# A minibinder along a strand of a lactococcin 972 family bacteriocin

A tyrosine sat at the center of the site on this target, a lactococcin 972 family bacteriocin from Bacillaceae, offering its backbone for strand pairing and its ring for packing. All structures and binding effects described here were computed, not measured.

Target sequence: MIQGVLNLKTTKWMLVGALTLSLSGTMLSSANAVTLDDPTIYGGWSEDTGYFTLRQDSGFSSLATSNPVHRATKDYTRRGSAVYERVIANTTWSGVYHYSRARYESAITGSVAADSGRVWGLGTTQAISGWHPGDLDWVAKTYYGK

Starting 84-residue minibinder: MRKIKILVVLPSGEVEEVEIDENGKSDVFDDPVELLEKLLRPNMPALFPVKINGERYIARASEATLIEDDGTREHYYSLKIRRL

Predicted starting complex, target first:
């Protein structure tokens, strides 16, 4: 019976790994191909995988060189019986002109929605996505860079 | 921490508020202890199966703040679900 094969004892272990799409920890596309297409991105957060760093400045350009501190939070609000959500990026990067960005990305197509755009500044920047319907197929994402 | 608040977001976009006490009692989730173990881990898994009233679902989980109409803010775990 074909369904019985999919429900084997060893299948539970592999199914959990495959179901989370975390086989080998990040599915060979761990850096998210979209983020690699933008050379200004230094890091961010995805509600699927958490915080990540793609680049770090290791130069000795000044004693004021600092590490960015990036935080992502999500809000929900009610509209009738439904829920809408948004994601907020906060980046503190002392001495560095930088941006934060918050948006939703389709887990199916890679399309972008509710995009804050790049919010540039010194010190602390805050980017707030638009409100997006609560939907399993859309993933909250934040980015920072310079 | 006495109770864990969960927003279950249905495929329709409708939301159901569910509470699970720290002893793992729930009228909604078939295995509430297993769910709490996933939600309360330092590295909470973002995508996992859940069973609700005998039906199997895939859930996307995250932490979020619900902002009510009167401006009050409460922390929840959200589960956006879809039938398997």
């Amino acid at each position: 019976m074909i369904q019985g094969v999919l429900n084997l004892k060893t299948t539970k272990w592999m199914l959990v790994g495959a179901l989370t799409l975390s086989l080998s920890g990040t599915m060979l596309s761990s850096a998210n191909a979209v983020t690699l297409d933008d050379p200004t991105i230094y890091g961010g957060w995805s509600e699927d995988t958490g915080y990540f760093t793609l680049r770090q400045d290791s130069g000795f350009s000044s004693l004021a060189t600092s590490n960015p501190v990036h935080r992502a939070t999500k809000d929900y609000t009610r509209r009738g019986s439904a829920v809408y959500e948004r994601v907020i990026a906060n980046t503190t990067w002392s001495g560095v002109y930088h941006y934060s960005r918050a948006r939703y990305e389709s887990a199916i197509t890679g399309s972008v929605a509710a995009d804050s755009g790049r919010v540039w500044g010194l010190g602390t920047t805050q980017a707030i996505s638009g409100w997006h319907p609560g939907d399993l197929d859309w993933v909250a994402k934040t980015y920072y860079g310079k | 921490m006495r109770k864990i608040k969960i927003l279950v977001v249905l495929p329709s976009g409708e939301v159901e508020e569910v509470e699970i006490d720290e002893n793992g009692k729930s009228d909604v989730f078939d295995d509430p202890v297993e769910l709490l173990e996933k939600l309360l881990r330092p590295n909470m898994p973002a995508l996992f199966p859940v069973k609700i009233n005998g039906e199997r679902y895939i859930a996307r989980a995250s932490e979020a703040t619900l902002i009510e109409d009167d401006g009050t803010r409460e922390h929840y775990y959200s589960l956006k679900i879809r039938r398997l």

That tyrosine, target Y76, was surrounded by binder L7, A64, L66 and S78. The binder's fourth strand paired with the backbone of target K74 and Y76, while binder R60, K80 and R82 met an acidic patch formed by target E47, D48, E85 and D137. Each variant was made from the best design so far, the incumbent, and compared with it.

## The fourth strand and the tyrosine

A64V was predicted to be severely damaging. The alanine had rested against target K74 and Y76, and with valine the binder could not be placed reliably. Two extra methyl groups were probably more than the space between the paired strands allowed.

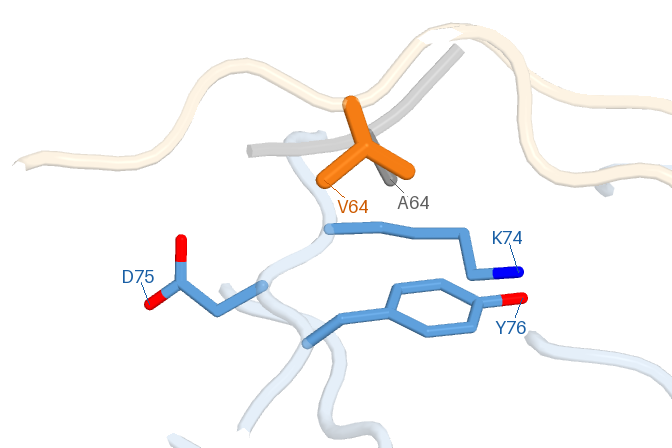
A64V overlaid on the incumbent's pose near target K74, D75 and Y76, with the old side chain gray, the new one orange and target residues blue. Here and below, any dashes link polar atoms that lie close in one sampled model; the text counts only contacts that most of the models share.

Together, A64R, T65F and L66K were expected to hurt badly. Binder T65 had supplied backbone hydrogen bonds to target K74 and Y76, and both its neighbors had touched the tyrosine. No convincing complex remained. New positive charges near target K74 and R78 could be responsible, although the substitutions were not separated.

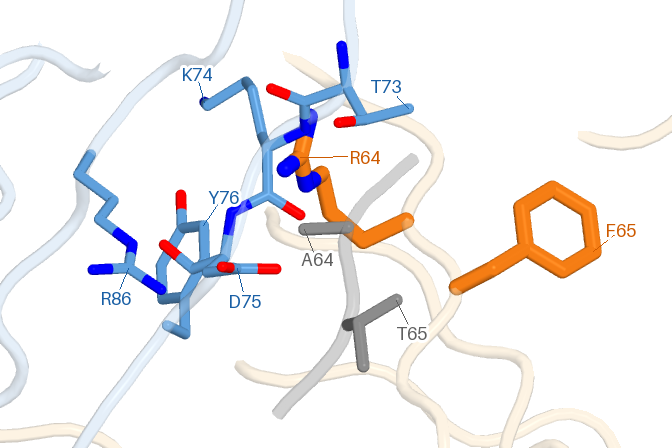
A64R and T65F overlaid on the incumbent's pose beside target T73 through Y76.

The variant with I58F, T65E and L66W was far less likely to bind, by the model. Binder E65 kept the backbone pairing, and W66 spread across target Y76, T77, R78 and V83, while position 58 lost its faint contact with target L136. The binder shifted, separating its V9 from target V83 and its E14 from target S81. The tryptophan's wider reach may have come at the expense of neighboring strands.

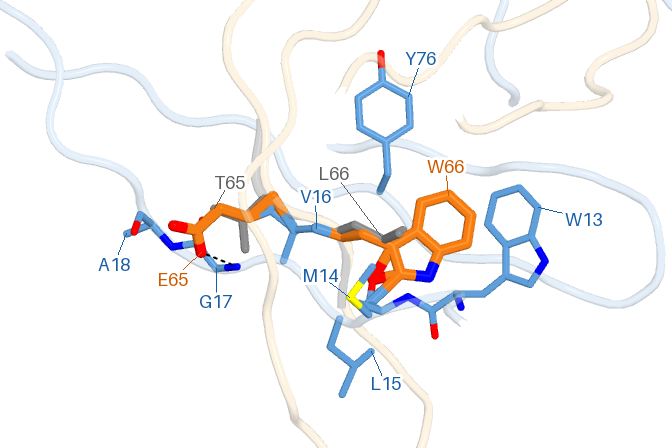
L66W and T65E with target W13 through A18 and Y76, the old binder superposed on the new pose.

A64M was predicted to diminish binding sharply. Methionine still touched target Y76 but no longer K74. As the binder moved, its L7 left the tyrosine and its S62 lost a hydrogen bond to target E47. Even a flexible side chain seemed too large here.

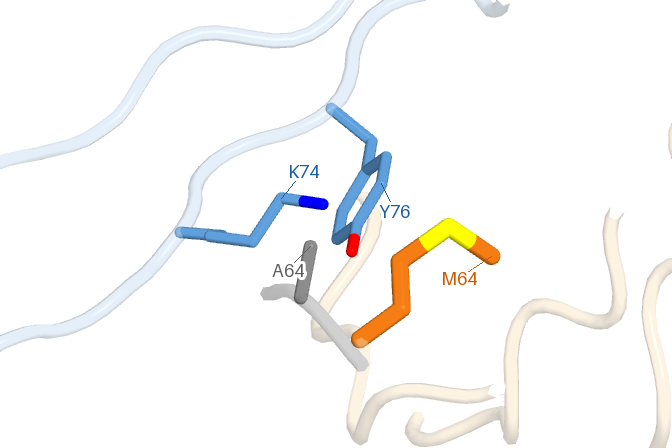
A64M beside target K74 and Y76.

L66I was expected to hurt greatly. Leucine had lain against target Y76 and R78, yet its isomer gave no dependable arrangement. With size and hydrophobicity essentially unchanged, side-chain shape was the likely issue, since isoleucine branches closer to the backbone.

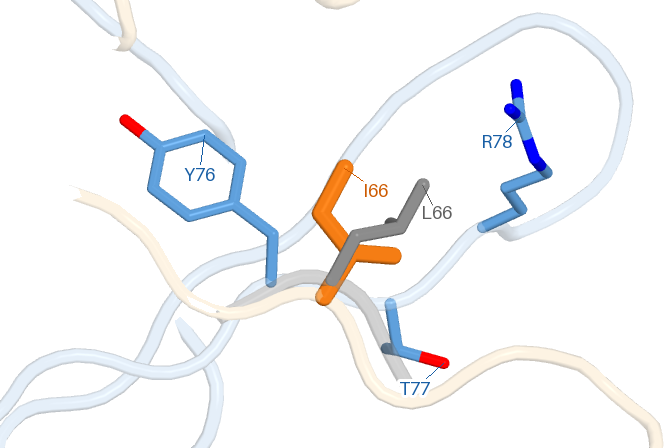
L66I overlaid on the incumbent's pose with target Y76, T77 and R78.

## The rim of the acidic patch

R82L was predicted to diminish binding. On the fifth strand, arginine had leaned on target L136 and formed a salt bridge with D137, whereas leucine only grazed L136. The binder also shifted and lost the backbone hydrogen bond from its G13 to target V83, suggesting that the charge pair helped hold its orientation.

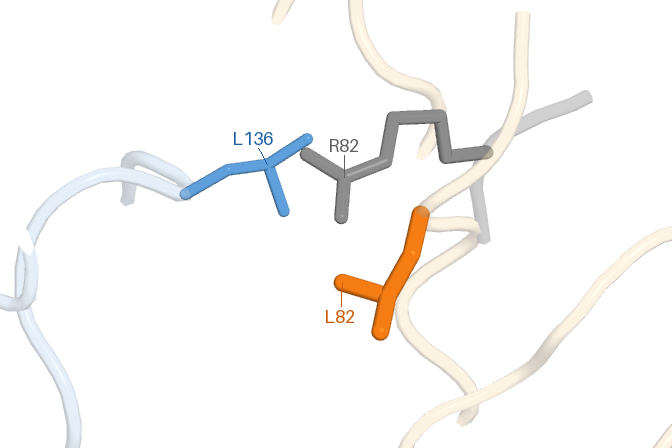
R82L near target L136, the old binder superposed on the new pose.

## The paired strand and the loop beside the acidic patch

The combination of E37K, E63P and T65Y was predicted to be advantageous, and it became the incumbent. Binder Y65 preserved the backbone pairing and added packing against target T73. P63, like the glutamate before it, only brushed target K74, and helix position 37 made no lasting contact either way.

In the adjusted pose, binder A46 gained a backbone hydrogen bond to target D48 and binder R60 reached target V139, though hydrogen bonds to target S81 were lost. The new aromatic contact is a plausible contributor, but no single substitution can be credited.

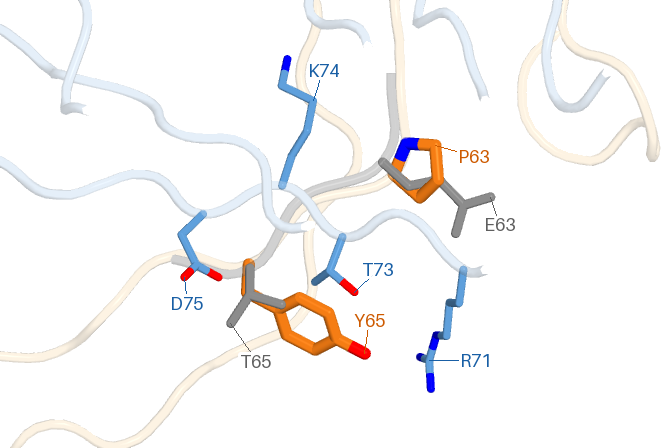
T65Y and E63P with target R71, T73, K74 and D75, the old binder superposed on the new pose.

A46K was predicted to be tolerated, with no real gain, and was not kept. This loop position still touched target D48 but lost its backbone hydrogen bond. Placing a lysine beside the aspartate produced no salt bridge.

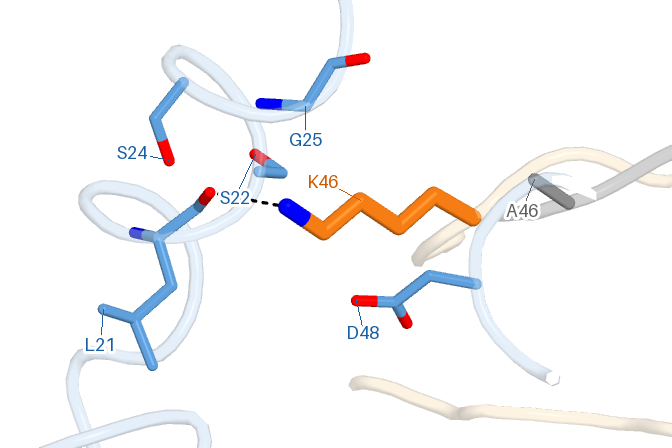
A46K with target D48, L21, S22, S24 and G25.

By the model, A64Y made binding much less likely. Alanine's packing against target K74 and Y76 gave way to a complex that could not be modelled with confidence. As with valine and methionine, crowding was the simplest explanation.

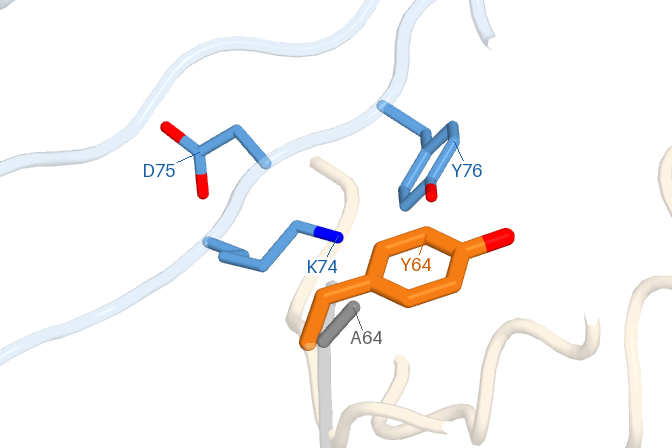
A64Y overlaid on the incumbent's pose near target K74, D75 and Y76.

N43F, R60K and I67V were together predicted to be highly damaging. Binder N43 had only skimmed target T49, but R60 had formed a salt bridge with target D48, and I67 had covered target D75 and W131. No reliable pose emerged. Shortening two well-engaged side chains may have been the cause.

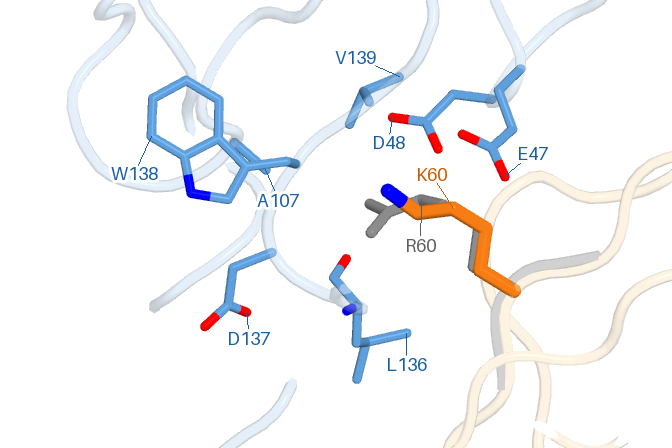
R60K overlaid on the incumbent's pose among target E47, D48 and L136 through V139.

## The second strand and the C-terminal end

A large loss of binding was predicted for E16H, S62N and R83S. Binder S62 had hydrogen-bonded to both target E47 and K74, while E16 had touched target W13 and the R83 backbone had bonded to target T20. The variant found no credible placement. Asparagine may have fitted poorly in the serine's small polar niche, but that change was never isolated.

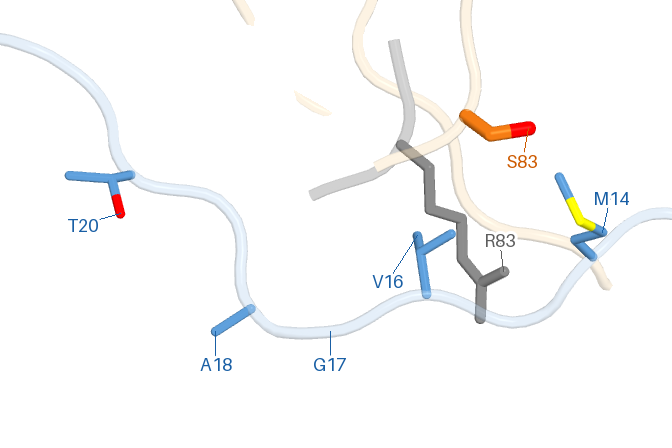
R83S near target M14, V16, G17, A18 and T20.

V15A was predicted to boost binding and was carried into the new incumbent. On the second strand, alanine touched target V83 just as valine had. Elsewhere, binder A46 lost its backbone hydrogen bond to target D48, so the contacts did not explain the gain.

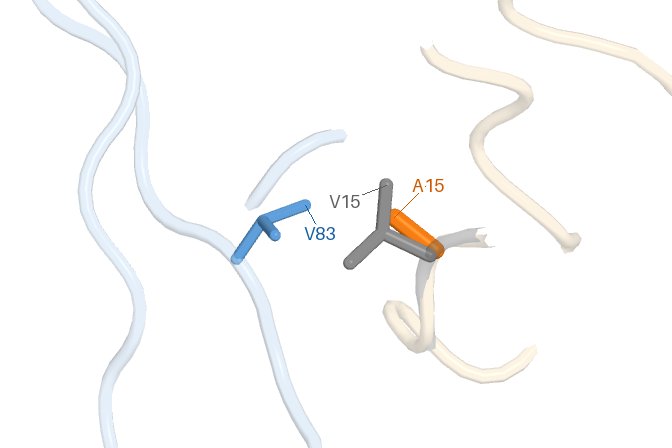
V15A beside target V83, the old binder superposed on the new pose.

L84F was expected neither to help nor to hurt, and the incumbent stood. Although the pose shifted, neither side chain held a contact with the target from this C-terminal position.

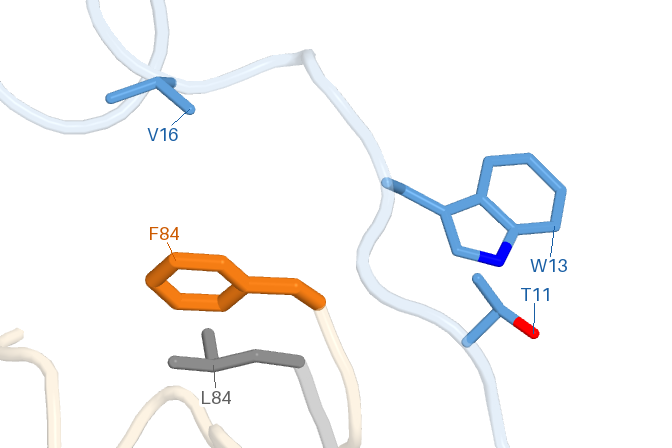
L84F with target T11, W13 and V16.

E16L was predicted to be tolerated but offered no advantage, so glutamate stayed. In this incumbent, position 16 no longer engaged the target consistently, and making it hydrophobic did not create a contact.

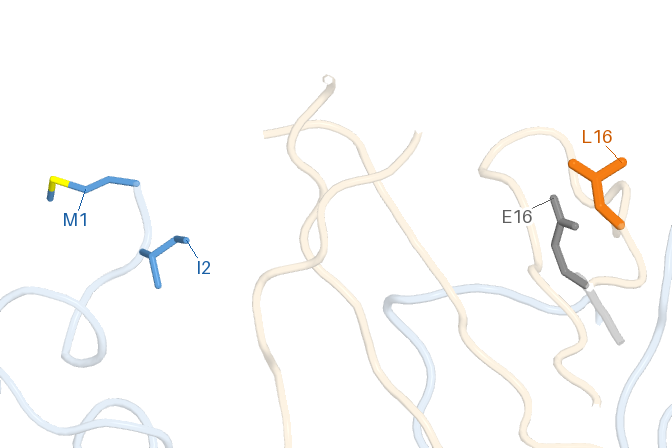
E16L with target M1 and I2.

## Salt bridges flanking the tyrosine

R60K alone was less likely to bind, by the model. Lysine retained the salt bridge to target D48 and the hydrogen bond to the L136 backbone, but lost packing against D48 and V139. The binder shifted, and its S62 let go of target E47. Charge alone appeared insufficient, perhaps because arginine's broad guanidinium group also served as a packing surface.

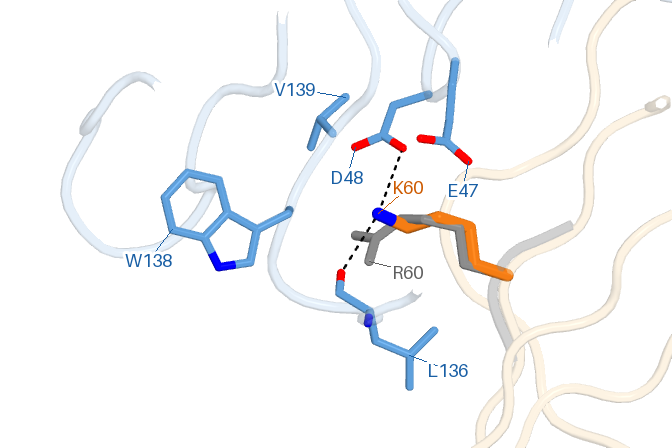
R60K among target E47, D48, L136, W138 and V139, the old binder superposed on the new pose.

E17W, N53Q and P63D were jointly expected to hurt severely. Binder E17 had formed a salt bridge with target R78, whereas N53 had no persistent contact and P63 merely grazed target K74. No trustworthy complex formed. Losing the charge pair may have mattered, as may losing proline's backbone constraint.

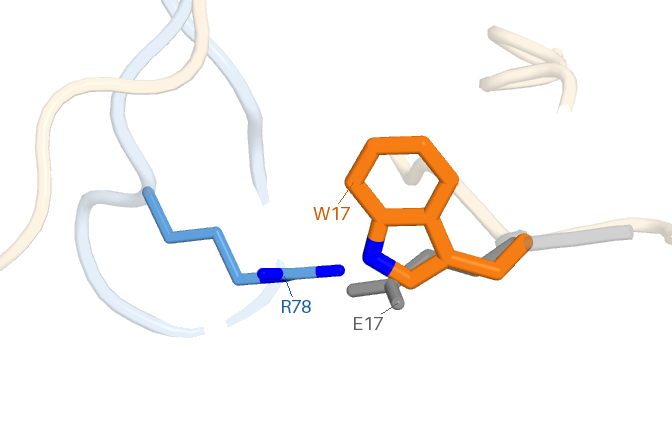
E17W overlaid on the incumbent's pose beside target R78.

## The interface as a whole

The best design carried V15A, E37K, E63P and T65Y. It was predicted to be far more likely to bind than the start, with a confidently modelled interface.

Final sequence: MRKIKILVVLPSGEAEEVEIDENGKSDVFDDPVELLKKLLRPNMPALFPVKINGERYIARASPAYLIEDDGTREHYYSLKIRRL

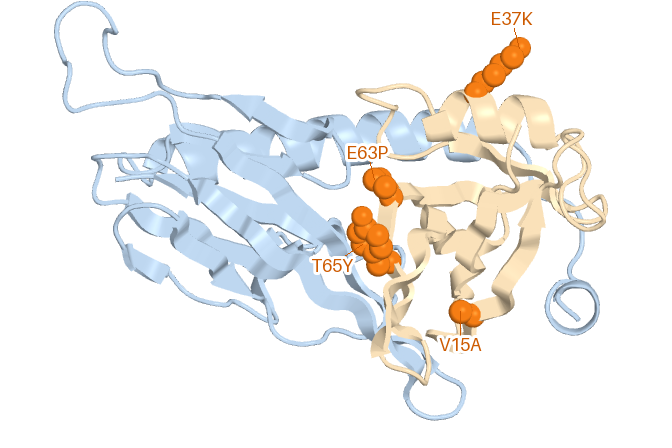
The final complex, with the target pale blue, the binder pale orange and side chains that differ from the start as orange spheres.

The predictions favored a binder strand paired with target K74 and Y76, with alanine at 64 and leucine at 66 joining binder L7, V9 and S78 around the tyrosine. They also favored a small side chain at binder position 15, facing target V83, and tyrosine at 65, at least alongside K37 and P63. At the acidic patch, arginine was preferred at both binder positions 60 and 82. Binder E17, S62, I67 and K80 made contacts that look worth preserving, though none was tested alone.

The predictions argued against enlarging position 64, reshaping 66, or removing the charge at 82. Even conservative swaps such as L66I and R60K reduced predicted binding, while hydrophobic substitutions at the unengaged positions 16 and 84 brought nothing.